The target is the bacterial squalene synthase HpnC.

Target sequence: MVAEHIRTLIELPESPPSLAAARDLCLRLTRQHYENFTLISLLVPRRMRVHIAAVYAFCRTVDDIGDEAPGDRIALLDRFEEELQSAYSGTPRHPVIVALKQTIAEFDLPAAPFLKLTEANRIDQRVHRYAHF

Starting binder sequence: RRRRRRRREEDEEEEEARRRDRAAAEKVSAFKQILDRMADRSEGDSEDEKRRMRAVFELMLVDQLRRRRR

Structure prediction before any mutation:
Amino acid sequence: MVAEHIRTLIELPESPPSLAAARDLCLRLTRQHYENFTLISLLVPRRMRVHIAAVYAFCRTVDDIGDEAPGDRIALLDRFEEELQSAYSGTPRHPVIVALKQTIAEFDLPAAPFLKLTEANRIDQRVHRYAHF
Amino acid sequence: RRRRRRRREEDEEEEEARRRDRAAAEKVSAFKQILDRMADRSEGDSEDEKRRMRAVFELMLVDQLRRRRR
Repeated sequence: MVAEHIRTLIELPESPPSLAAARDLCLRLTRQHYENFTLISLLVPRRMRVHIAAVYAFCRTVDDIGDEAPGDRIALLDRFEEELQSAYSGTPRHPVIVALKQTIAEFDLPAAPFLKLTEANRIDQRVHRYAHF
Repeated sequence: RRRRRRRREEDEEEEEARRRDRAAAEKVSAFKQILDRMADRSEGDSEDEKRRMRAVFELMLVDQLRRRRR
């Protein structure tokens, strides 16, 4: 069974989801980490929770592409990076990136650290490909 | 005995572990940059709220590191 956020990357929707639906997916992914969600609820102002969830969901999706995605994981990672770039210059369609776009705009977040996260995953995948012969 | 082959395999395993550790450190650094900027640019939040958010951010970093081990 392929998780929703990976299925949606494999087949991007024709039009973006609503911001509310995108944020709900991010919160659900964050809640799967029970300990972090409890601390978020206690220590993070309510208005900031959707933003932290979007960043966490991004990092989570990058890791899950490398660990769980079927098929060509590098190609999926490339597609997710294209979605990330659309958050700065266009109209993303993946719910995690739809939510992240709003967070990027609100806090003026640069692209470089997000791209470092995807590059670290890409490097890890290359090492695994060659180390198993 | 075949100790040379065994040592080469151990060296390769050590090198792969170092690459994983470096990739993890780069992820932590990037994640921290993002969350620090969010805390710093959070309008309307008190300094106490920003400190609490940073504490949560650090726990999320620890959780991210643990995911590499699973």

All structures and binding outcomes described here are computed predictions, and none has been measured.

Round 1 applies Ala23Tyr+Leu59Ile to the starting binder, which serves as the first template (the best design so far). Ala23, in the binder's first helix, grazes target Ala120, while Leu59, in the second, rests against target Leu39. The short version for this pair: likely no change in binding. Tyr23 hydrogen-bonds to target Asp63 and Asn121, but Ile59 leaves target Leu39 and only brushes Tyr34. The gain and loss may offset each other, and the template stays.

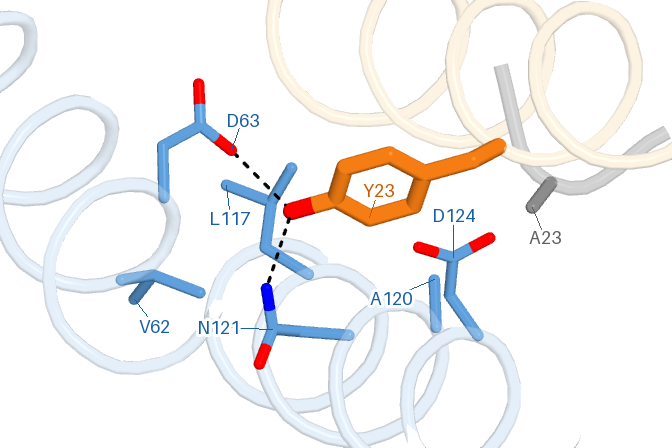
Ala23Tyr, with the old side chain in gray, the new one in orange, and target residues including Asp63, Ala120 and Asn121 in blue. The close-ups each come from a single predicted structure, whose polar contacts are dashed; the description keeps to bonds found in a majority of the models.

Round 2 tests Val56Ser+Arg67Leu. Binder Val56 sits among target Leu39, Ile40, Leu43 and Val44, and binder Arg67 lies near the like-charged target Arg60. Computed for these edits: essentially unaltered binding to the target. Both new side chains make only faint contact. Relief of charge repulsion could balance the lost hydrophobic packing, or both effects could be small. Neither edit is kept.

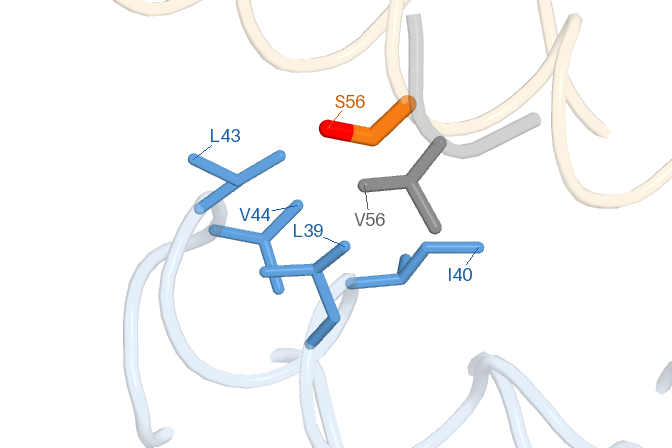
Val56Ser beside target Leu39, Ile40, Leu43 and Val44.

Round 3 tries Phe31Ala+Arg67Leu, pairing the same replacement near target Arg60 with removal of a first-helix ring that contacts target Val55 and Cys59. According to the prediction, this variant binds about as well as the template, which is retained. Neither new residue holds a steady contact, although binder Met60 and Leu61 now reach target Phe37 and Tyr56, respectively. The ring at position 31 appears dispensable, at least in this combination.

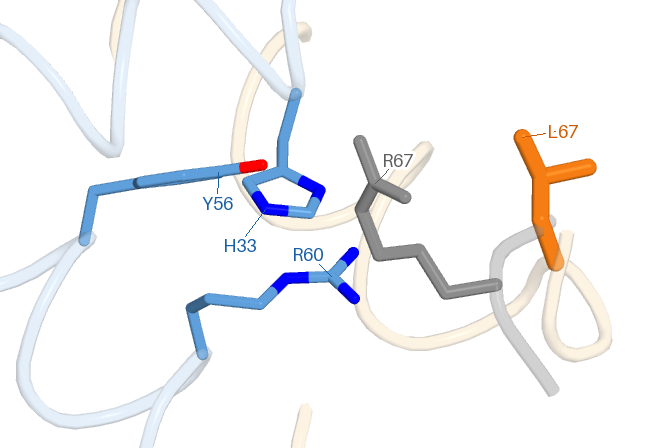
Arg67Leu with target His33, Tyr56 and Arg60.

Round 4 introduces Gly44Phe in the loop between the binder's helices, where the glycine lightly touches target Arg47. In short, predicted binding is unchanged. Phe44 leans against target Pro45, while binder Arg41 loses its hydrogen bond to the backbone of target Phe107. The loop seems to accommodate a large hydrophobic group without net benefit here, and the edit is set aside.

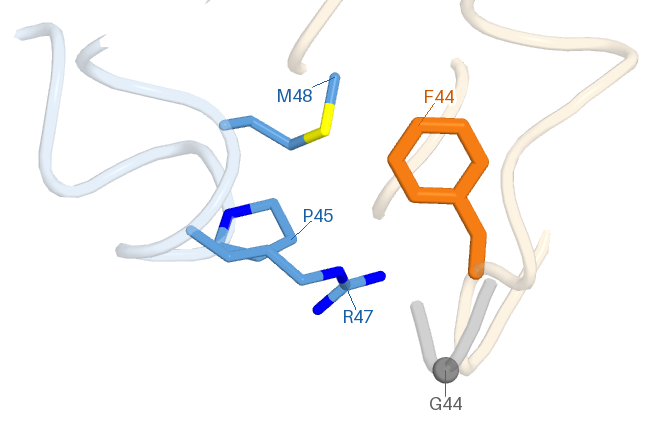
Gly44Phe near target Pro45, Arg47 and Met48, with the old binder overlaid on the new pose.

Round 5 makes Lys27Phe+Phe31Leu on neighboring turns of the first helix. Lys27 forms a salt bridge with target Asp63 and lies along Leu117 and Ala120, while binder Phe31 meets target Val55 and Cys59. Computed for the pair: tighter binding to the target. Phe27 gives up the salt bridge but spans target Cys59, Leu117 and Ala120, and binder Leu31 stays against Cys59. This largely nonpolar patch plausibly suits a ring better than a lysine, with the smaller leucine leaving it room, though neither edit is tested alone. Both enter the template.

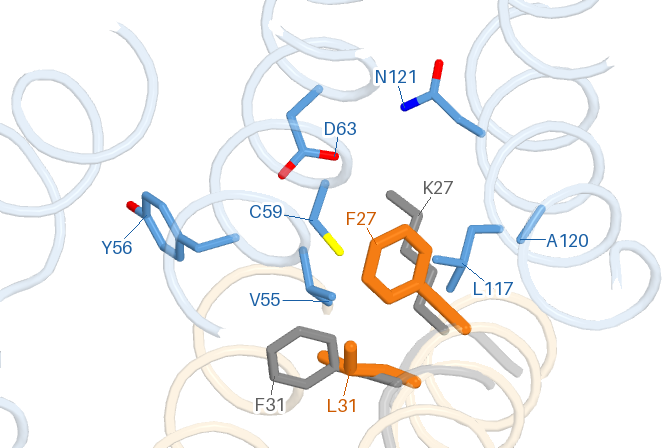
Lys27Phe+Phe31Leu among target residues including Val55, Cys59, Asp63, Leu117 and Ala120.

Round 6 examines Leu35Ala+Arg68Glu. Leu35 has marginal contact with target Val55, and Arg68, near the binder's C-terminus, forms a salt bridge with target Asp63. According to the prediction, this variant binds far worse than the template, and it is dropped. Ala35 has no stable partner, and Glu68 places a negative charge beside target Asp63 and Asp124. Turning attraction into repulsion is the likeliest cause, although shortening Leu35 may also contribute.

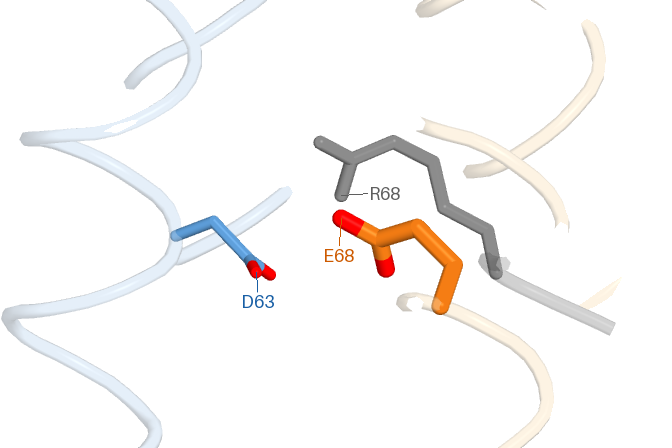
Arg68Glu next to target Asp63.

Round 7 returns to the loop with Glu43Ala, at a residue whose backbone hydrogen-bonds to target Arg47. The short version for Glu43Ala: likely no change in binding. Ala43 makes the same backbone bond, which suggests that the glutamate side chain adds little to the interface. The template keeps Glu43.

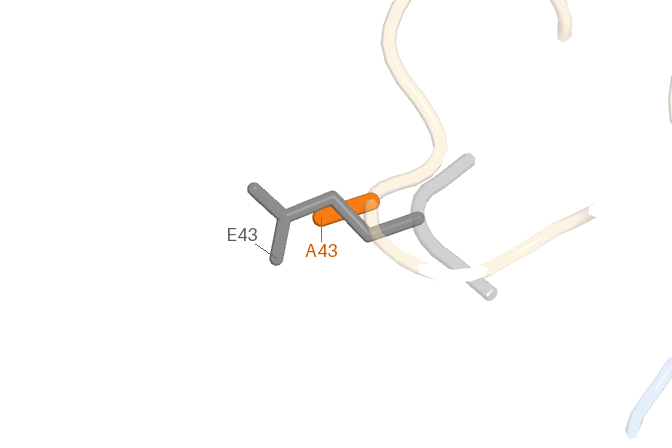
Glu43Ala, with no target residue near enough to be drawn.

Round 8 combines Glu16Asn+Ile34Glu in the first helix. Glu16 skims target Val127 and Ala131, whereas binder Ile34 nestles against target Val55, Pro113 and Phe114. Computed for this combination: weaker binding to the target. The binder shifts its pose, with Asn16 against target Val127 and Glu34 against target Pro110, away from the isoleucine's partners. The cost of burying a carboxylate among nonpolar residues probably drives the shift, though the edits are not separated. Both are discarded.

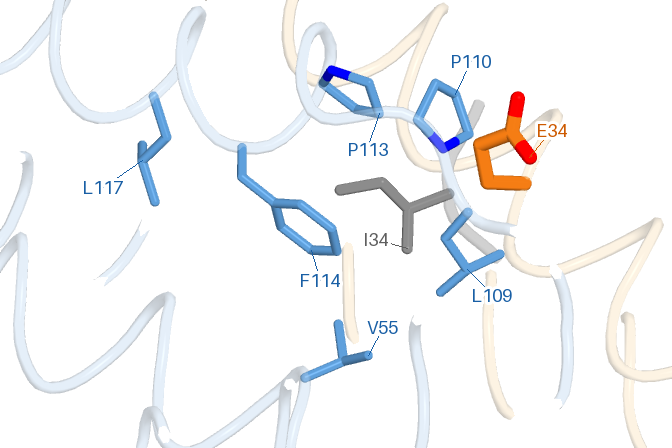
Ile34Glu with target residues including Val55, Pro110, Pro113 and Phe114.

Round 9 places Val56Ile+Gln64Arg in the second helix. In the template, Val56 contacts target Leu39, Leu43 and Val44, and binder Gln64 just reaches target Tyr56 and Asp63. The prediction has this variant binding far worse than the template, which stands. Ile56 trades the valine's contacts for target Ile40 and a backbone hydrogen bond to Tyr34, while binder Arg64 gains a salt bridge with target Asp63. Extra bulk at position 56 may disturb how the helix sits, but the arginine could also be responsible despite its new bridge.

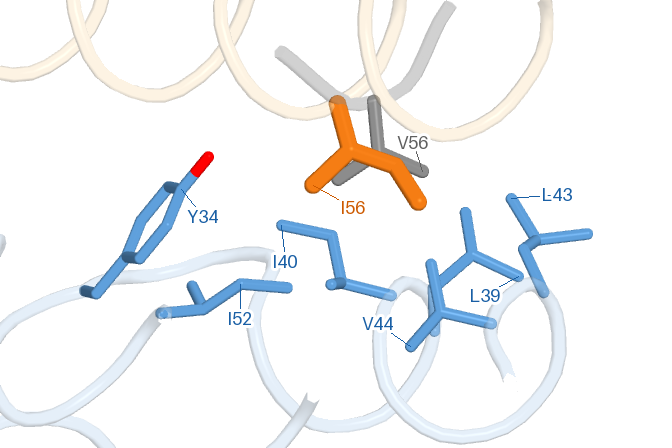
Val56Ile amid target residues including Tyr34, Leu39, Ile40, Leu43 and Val44.

Round 10 tests Ala30Thr+Arg68Asn. Binder Ala30 faces target Pro113, Lys116 and Leu117, and binder Arg68 pairs with target Asp63. The short version for these edits: likely worse binding. Thr30 keeps the alanine's neighbors, while Asn68 loses the salt bridge and scarcely reaches the aspartate. Either the missing charge or the larger residue at position 30 could account for the decline, and neither edit is carried forward.

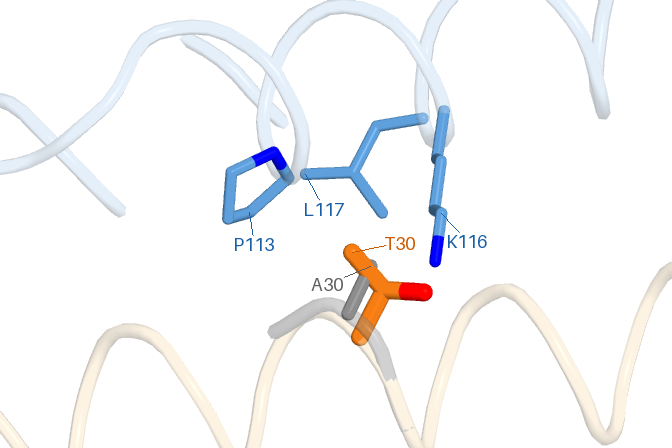
Ala30Thr facing target Pro113, Lys116 and Leu117.

Round 11 makes the single edit Val56Ala, at the valine that meets target Leu39, Leu43 and Val44. Computed for Val56Ala: tighter binding to the target. Ala56 fits against target Ile40 and Leu43, and binder Leu59 gains contact with target Asn36, Leu39 and Ile40. A small nonpolar side chain appears to let the second helix settle onto this surface. That reading fits the neutral variant with small but polar serine and the much poorer one with isoleucine, although each carried another edit. Ala56 joins the template.

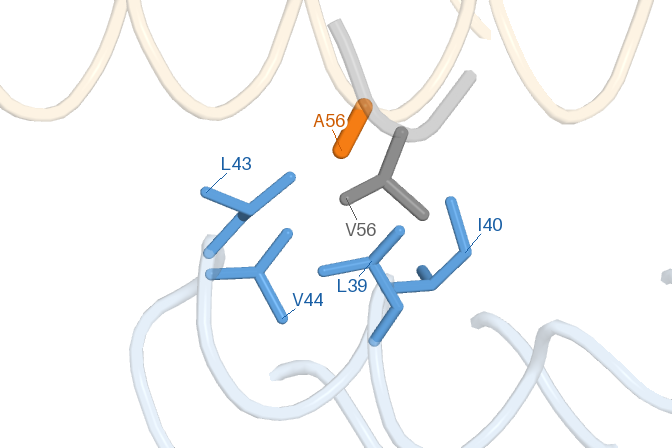
Val56Ala beside target Leu39, Ile40, Leu43 and Val44.

Round 12 alters the next helical turn with Leu59Phe+Met60Gly. Leu59 lies against target Asn36, Leu39 and Ile40, and binder Met60 reaches target Tyr34, Ile52 and Tyr56. According to the prediction, the variant binds far worse than the template. Phe59 merely grazes target Asn36, Gly60 hardly meets target Ile40, and the binder's own Asp63 loses its hydrogen bond to target Tyr34. Glycine removes the methionine's packing and tends to destabilize helices, while the ring may fit poorly where leucine sat. Their shares cannot be separated, and both edits are dropped.

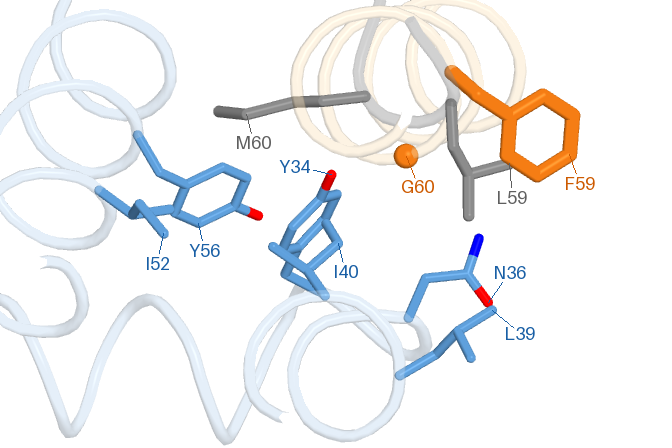
Leu59Phe+Met60Gly with target Tyr34, Asn36, Leu39, Ile40, Ile52 and Tyr56.

Round 13 tries Ala30Thr alone, with the alanine still against target Pro113, Lys116 and Leu117. In short, binding is likely worse, so the template is unchanged. Thr30 touches the same residues, but binder Phe27 loses target Ala120, and some second-helix contacts also lapse. A branched side chain may be too bulky where the helix runs so close to the target. The threonine could therefore explain round 10 by itself, leaving the cost of Arg68Asn uncertain.

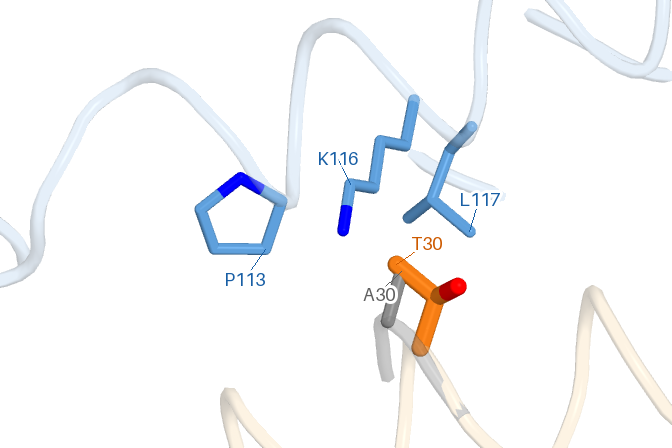
Ala30Thr alongside target Pro113, Lys116 and Leu117.

Round 14 applies Ala30Gly+Gly44Ile. Ala30 contacts target Pro113, Lys116 and Leu117, while Gly44 in the binder's loop has no steady partner. Computed for this pair: tighter binding to the target. Gly30 only brushes the alanine's neighbors, and Ile44 rests on target Pro45. Binder Ser29 gains a hydrogen bond to target Lys116 and binder Gln33 meets target Pro113, although binder Phe27 loses target Cys59 and Ala120. Glycine may let the first helix reseat, consistent with the threonine result. Ile44 may help too, but phenylalanine reached the same proline without benefit in round 4, and neither edit is isolated. Both pass into the template.

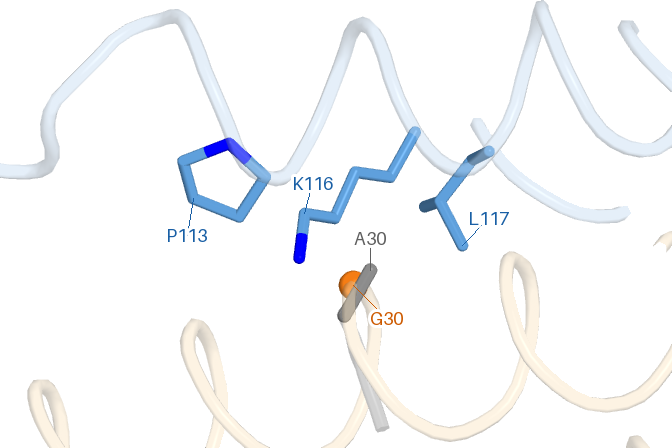
Ala30Gly opposite target Pro113, Lys116 and Leu117.

Round 15 introduces Arg4Phe near the binder's N-terminus, where the arginine makes no lasting contact with the target. According to the prediction, this variant binds no differently from the template. Phe4 also finds no partner, and the other contacts are unchanged, presumably because the position lies outside the interface. The edit is not adopted.

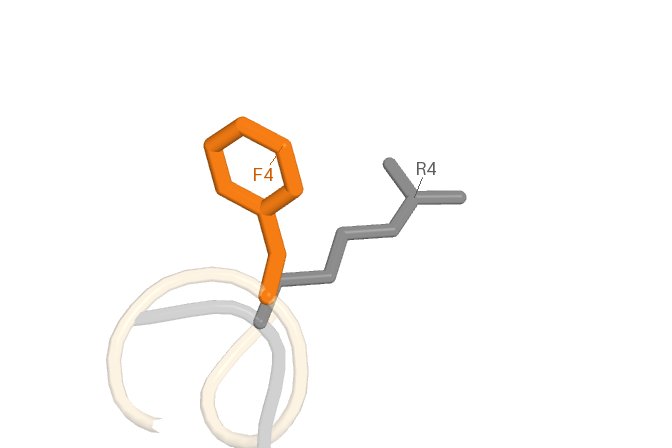
Arg4Phe, with no target residue close enough to appear.

Round 16 tests Glu26Val+Arg37Leu in the first helix. Glu26 touches target Ala120, and binder Arg37 lies against target Leu109 while bonding to both the carboxylate and the backbone of target Asp108. The short version for these edits: likely no change in binding. Val26 contacts target Lys116, Glu119 and Ala120, and binder Leu37 contacts target Leu109 and Pro110. This packing, with new hydrogen bonds from binder Arg41 to the backbone of target Phe107 and Asp108, may compensate for the lost polar bonds. Neither edit is kept.

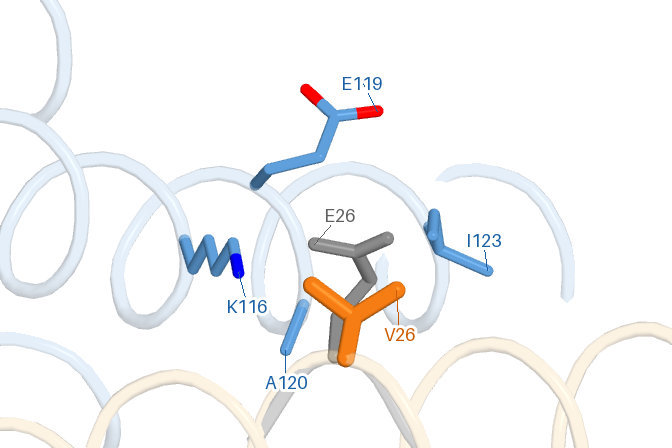
Glu26Val near target Lys116, Glu119, Ala120 and Ile123.

The best design overall is the template from round 14, which carries Lys27Phe+Ala30Gly+Phe31Leu+Gly44Ile+Val56Ala. It is predicted to bind far better than the starting binder, and its interface is modelled with confidence.

Final binder sequence: RRRRRRRREEDEEEEEARRRDRAAAEFVSGLKQILDRMADRSEIDSEDEKRRMRAAFELMLVDQLRRRRR

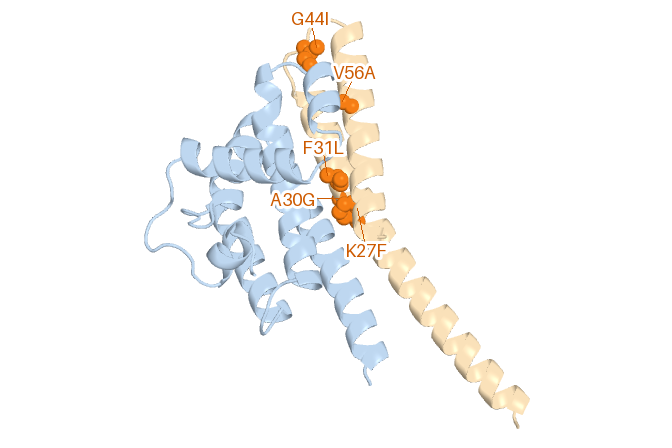
The whole final complex, with the target in pale blue, the binder in pale orange and the side chains that differ from the start as orange spheres.

For this target, the predictions favor two helices presenting a mostly hydrophobic face. On the first, Phe27 meets target Leu117, Leu31 meets target Cys59, and binder Ile34 and Met38 cover the patch around target Val55, Phe107, Leu109 and Phe114. On the second, Leu59 contacts target Asn36, and Met60 fits among target Tyr34, Ile40, Ile52 and Tyr56. Ile44 adds a loop contact with target Pro45, of uncertain value by itself. The clearest evidence from single edits favors small side chains: alanine over valine at binder position 56, and alanine over threonine at position 30, where the best design has glycine. Around this core, the favored design sets positive charge against acidic residues, with binder Arg37 and Arg41 at target Asp108, and binder Arg68 at target Asp63 and Asp124, although Arg37 appears replaceable.

Besides added bulk at position 30, the predictions disfavor variants with glutamate at binder position 34 or 68, as well as Val56Ile+Gln64Arg and Leu59Phe+Met60Gly, though these warnings all rest on paired edits. Added hydrogen bonds or salt bridges do not reliably improve predicted binding, which seems to depend more on side chains sized to let both helices lie snugly against the target.